# Mutations in a minibinder against a Flavobacterium GOLD domain-containing protein

Target, a GOLD domain-containing protein from Flavobacterium: MKKIFLVLISFALLTSCANDDNASESCLSYSEAYVDTVEAIETADAIGFPFKVSFTVLNGCGDFGSFEETVAGNVVTVNVIAKYEGCICTEALEIKEAVYSFKPTTPGTYTLRFRTSEDTFITETVTAE

Starting binder: NFRRMSRSERNRRLREILRILDDMRAIVLDMLRRLRGQRSGEAMQMKAELEMILHGLIMRKARVHLMLQQ

All structures and effects on binding described here are computed rather than measured.

## R25Y, L50M, R63W and H65W

Together, R25Y, L50M, R63W and H65W are predicted to impair binding. In the starting binder, R25 of helix 1 hydrogen-bonds to the backbone of target D36 and rests against target T116. On helix 2, H65 packs against target Y34 and S117, R63 grazes target L93, and L50 has no stable partner. The mutant cannot be placed reliably. The added aromatic bulk may fit poorly, but no mutation can be singled out, and the starting binder remains the parent.

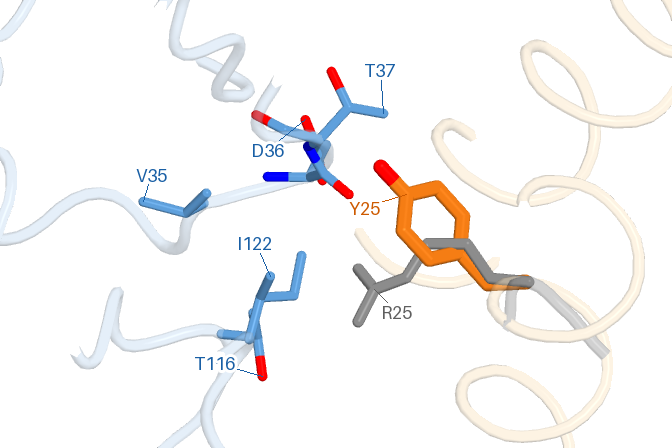
R25Y overlaid on the parent's pose, with the old side chain gray, the new one orange and target residues, including D36 and T116, blue. Each close-up shows one of several predicted models, with close polar atoms joined by dashes; a bond that most other predictions lack is treated as absent in the text.

## L29Q and H55K

With L29Q and H55K, the modelled interface improves. On helix 1, Q29 packs against target T37, which leucine only brushed, while K55 on helix 2 gives up histidine's faint contact with target I95. The pose shifts: binder R25 loses its hydrogen bond to the target D36 backbone but meets target I122, and binder K61 gains a salt bridge to target D36 and a hydrogen bond to the target V35 backbone. These polar pairings may explain the gain. Both mutations enter the parent.

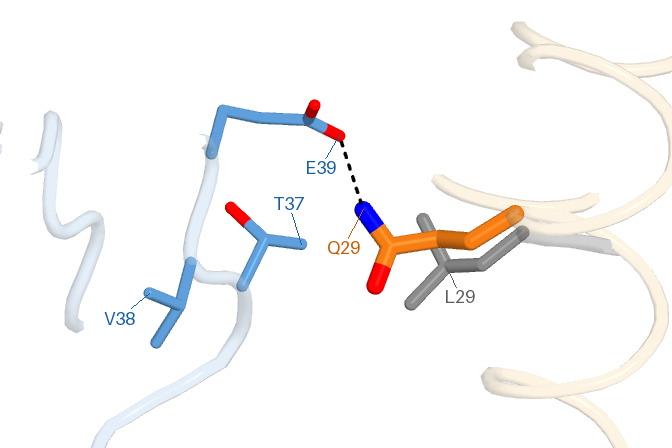
L29Q beside target T37, V38 and E39.

## Q69M

Q69M is expected to enhance affinity. At the end of helix 2, glutamine hardly reaches target L58, whereas methionine packs against it, plausibly because a flexible nonpolar chain suits leucine better than an amide does. Binder R19 also gains a salt bridge to target D119. This mutant becomes the parent.

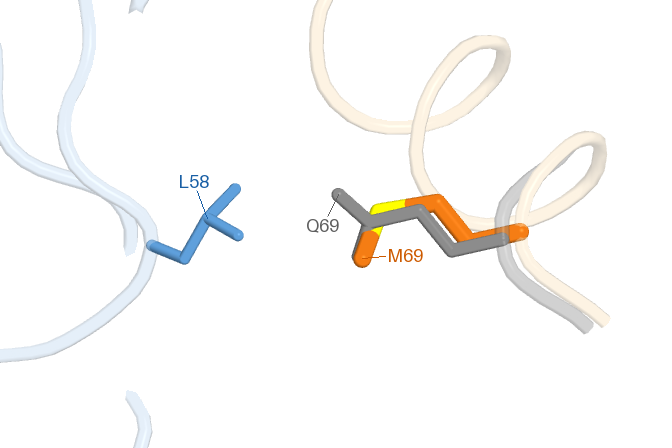
Q69M beside target L58.

## N11R

N11R leaves predicted binding essentially unchanged. Neither side chain at this helix 1 position holds a steady contact with the target, and the parent is retained.

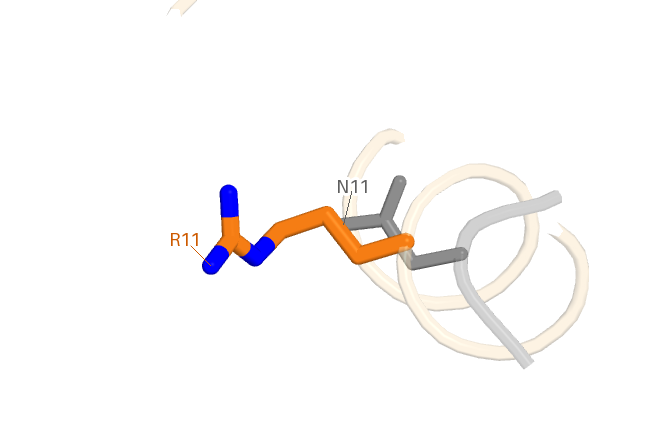
N11R, with no target residue close enough to draw.

## R3E

The prediction is also level for R3E. This residue in the binder's N-terminal loop has no lasting partner with either charge, and the mutation is not kept.

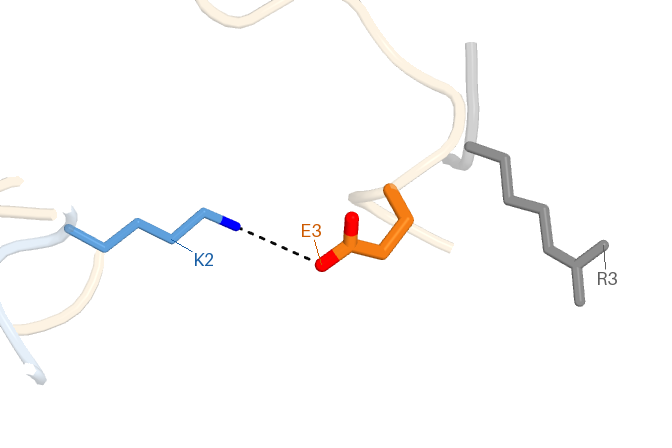
R3E and target K2, with the parent overlaid on the mutant's pose.

## R4G, N11R, D23G and I27E

The mutant combining R4G, N11R, D23G and I27E comes out ahead in the prediction. R11 now forms a salt bridge with target E118, while binder positions 4 (loop), 23 and 27 (helix 1) stay out of steady contact. Arginine suits that acidic target loop, but N11R alone made no difference, so it cannot take sole credit. All four mutations are carried forward.

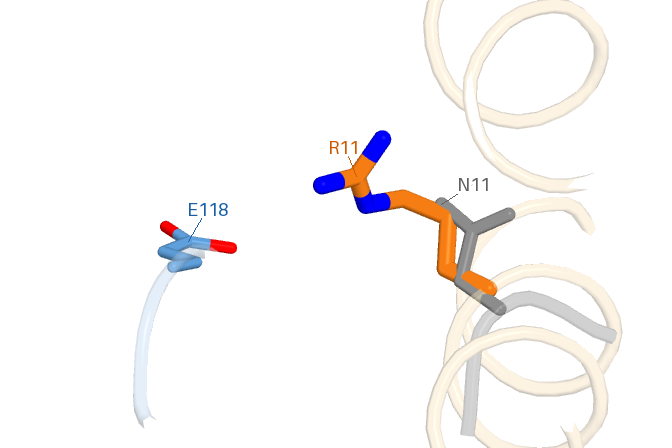
N11R beside target E118.

## G56P

G56P is predicted to improve binding, and joins the parent. Neither glycine nor proline at this helix 2 position engages the target steadily, so the contacts do not explain the result. Proline restricts the backbone and might alter how the helix sits.

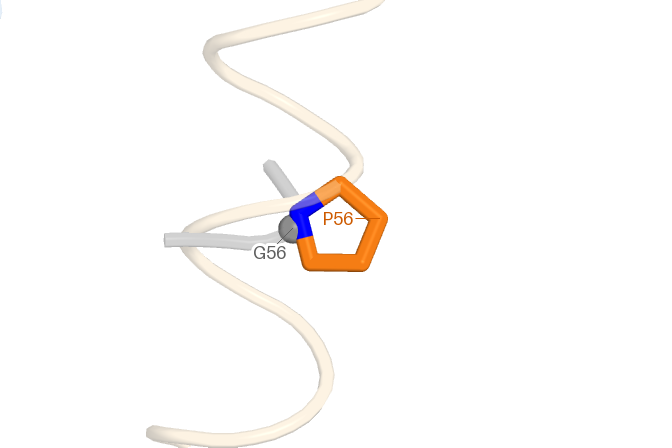
G56P, with no target residue within drawing range.

## L18T, M59L, H65V and M69V

L18T, M59L, H65V and M69V together are expected to reduce affinity sharply. On helix 1, L18 packs against target Y34 and S117, but threonine only grazes S117. On helix 2, V65 keeps target Y34 but loses histidine's contact with target L58, which V69 scarcely reaches. L59 preserves packing against target I95. Binder D22 also stops packing against target T116. The shorter side chains probably leave the Y34 and L58 surface poorly covered. The parent stands.

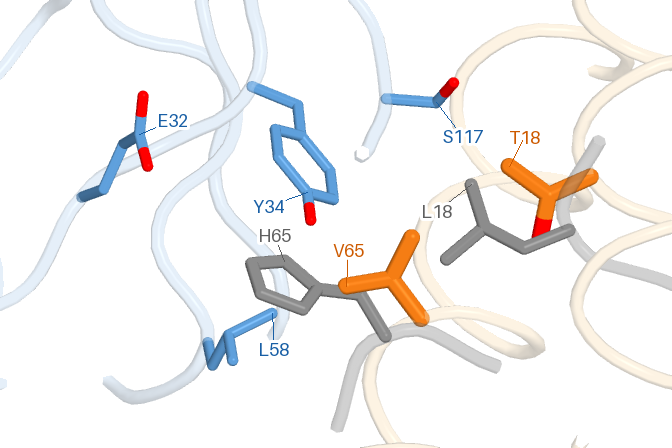
H65V and L18T near target Y34, L58 and S117.

## M59R and R63I

Pairing M59R with R63I has little predicted effect. R59 loses methionine's packing against target I95 and only brushes target L93, while I63 rests on L93 as arginine did. The M59 contact may be dispensable, although compensation between these helix 2 mutations is possible. Neither is kept.

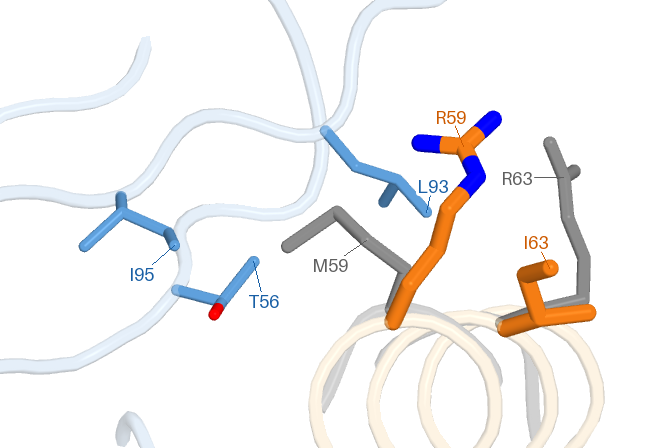
M59R and R63I near target T56, L93 and I95.

## D22E and R25M

The modelled interface deteriorates markedly with D22E and R25M, both on helix 1. D22 hydrogen-bonds to target T116 and T120, whereas the longer glutamate keeps only T120. R25 packs against target D36 and I122, whereas methionine makes just a glancing contact with D36. Binder M59 gains target L93, but binder L18 loses its packing and R19 its salt bridge. Aspartate's short reach, arginine's charge near an acidic residue, or both may hold this helix in place. The parent is unchanged.

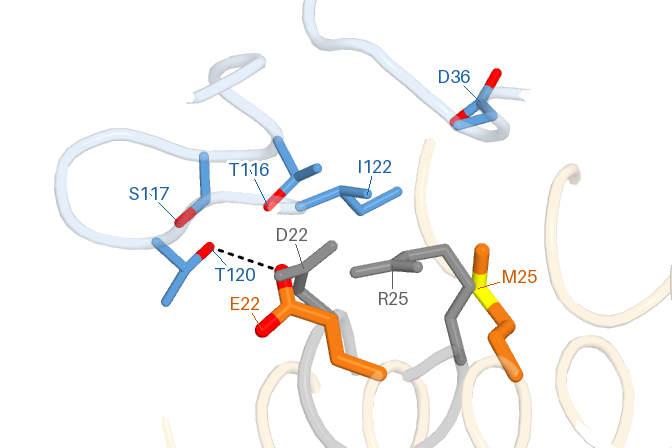
D22E and R25M near target D36, T116, T120 and I122.

## R36N

R36N is expected neither to help nor to hurt. This binder loop position has no stable target contact before or after, and arginine stays.

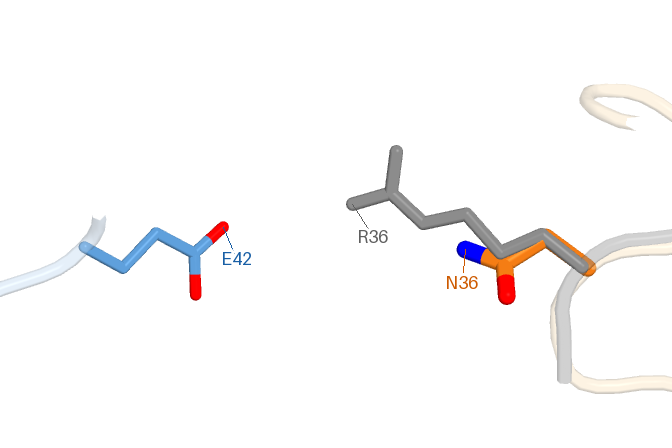
R36N near target E42.

## L18H and A62Y

L18H with A62Y comes out far behind in the prediction and is discarded. In the parent, L18 lies against target Y34 and S117, and A62 of helix 2 against target T56 and L93. The mutant has no dependable pose. A more polar residue at 18, a large ring at 62, or both could disrupt this packing.

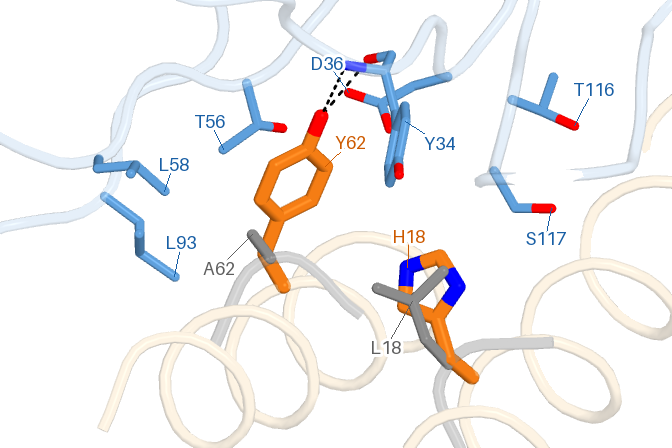
A62Y and L18H near target Y34, T56, L93 and S117.

## R63N

Predicted binding holds about steady with R63N. Asparagine only skims target L93, where arginine packed, suggesting that this contact contributes little. The parent keeps R63.

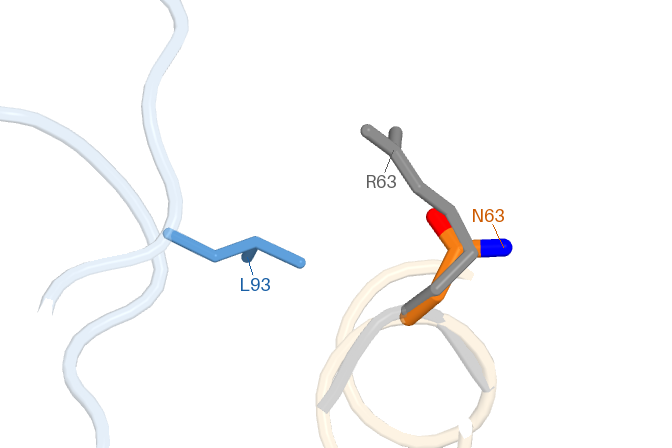
R63N beside target L93.

## A62L

A62L alone is predicted to impair binding severely. Alanine's methyl group sits against target T56 and L93, and with leucine the binder cannot be positioned with confidence. As leucine is also nonpolar, size is the likely cause, which would fit the earlier A62Y mutant too. Alanine is retained.

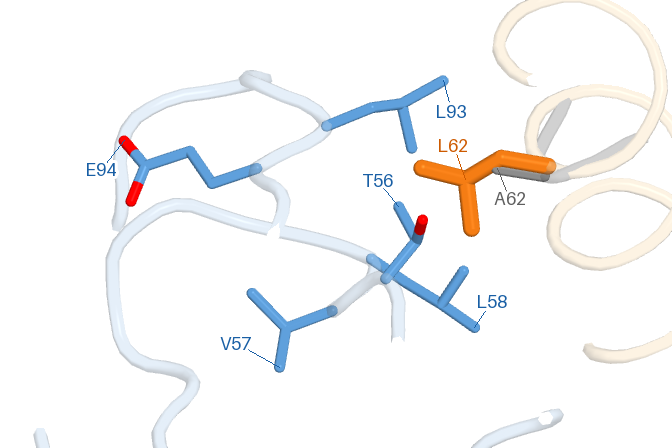
A62L overlaid on the parent's pose, near target T56, L58 and L93.

## R15Y, L18M, R19I and A62L

Combining R15Y, L18M, R19I and A62L is expected to hurt greatly, and the parent stays. The mutant, which has no reliable pose, removes the charges that pair binder R15 with target E118 and binder R19 with target D119, and alters the residue lying against target Y34. Because A62L alone causes a large predicted loss, the cost of the helix 1 mutations is unknown.

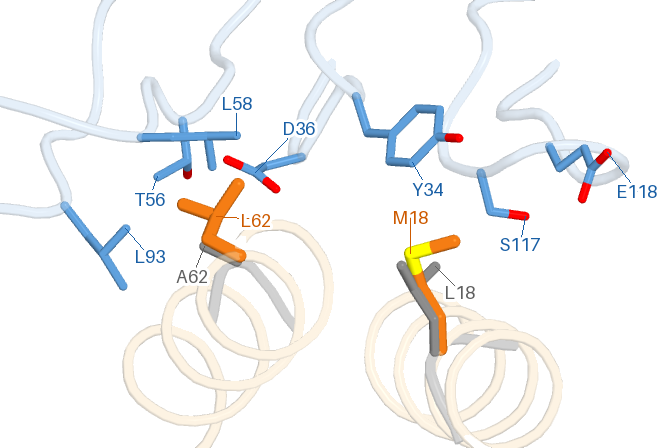
A62L and L18M overlaid on the parent's pose, near target Y34, T56, L93 and S117.

## R63V

R63V makes no appreciable difference to the prediction and is not adopted. Like asparagine, valine makes only marginal contact with target L93, again suggesting a tolerant position.

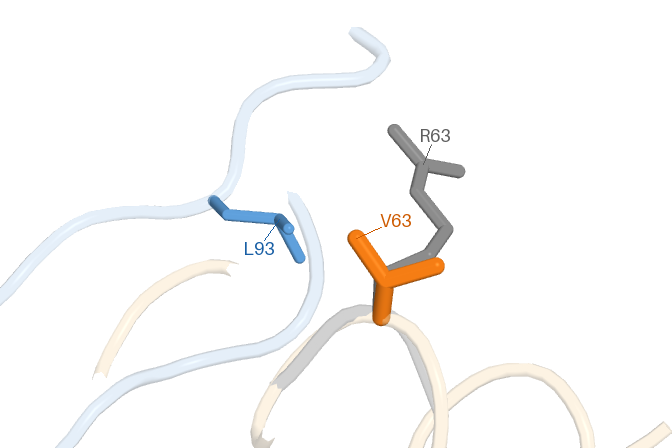
R63V beside target L93.

## Final design and target preferences

The best design is the parent obtained with G56P, which also carries R4G, N11R, D23G, I27E, L29Q, H55K and Q69M. It comes out far ahead of the starting binder in the prediction, with a confidently modelled interface.

Final binder: NFRGMSRSERRRRLREILRILDGMRAEVQDMLRRLRGQRSGEAMQMKAELEMILKPLIMRKARVHLMLMQ

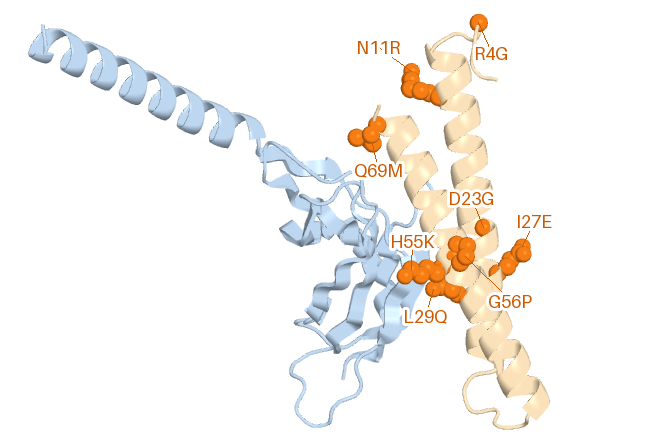
The final complex, with the target pale blue, the binder pale orange and side chains that differ from the start as orange spheres.

The predictions favor close packing by helix 2, with a small residue, alanine, at binder position 62 against target T56 and L93. Methionine at 69 joins binder H65 and L66 around target L58, while binder L18 and H65 cover target Y34. Binder I58 rests against target D36 and I95.

The favored polar contacts pair basic residues with the target's acids: binder R15 with E118, R19 with D119 and K61 with D36. Binder K61 also hydrogen-bonds to the target backbone at V35 and T116, and Q29 to that of D36. Binder D22 bonds to target T116 and T120, and binder R25 lies against target D36 and I122. The R11 salt bridge does not persist in the final model. Proline is favored at binder position 56 despite making no steady contact, while positions 3, 36 and 63 tolerate change.

The predictions argue most clearly against a bulky residue at binder position 62. They also disfavor shortening residues 18, 65 and 69, or replacing D22 and R25, although those mutations were tested only in combination.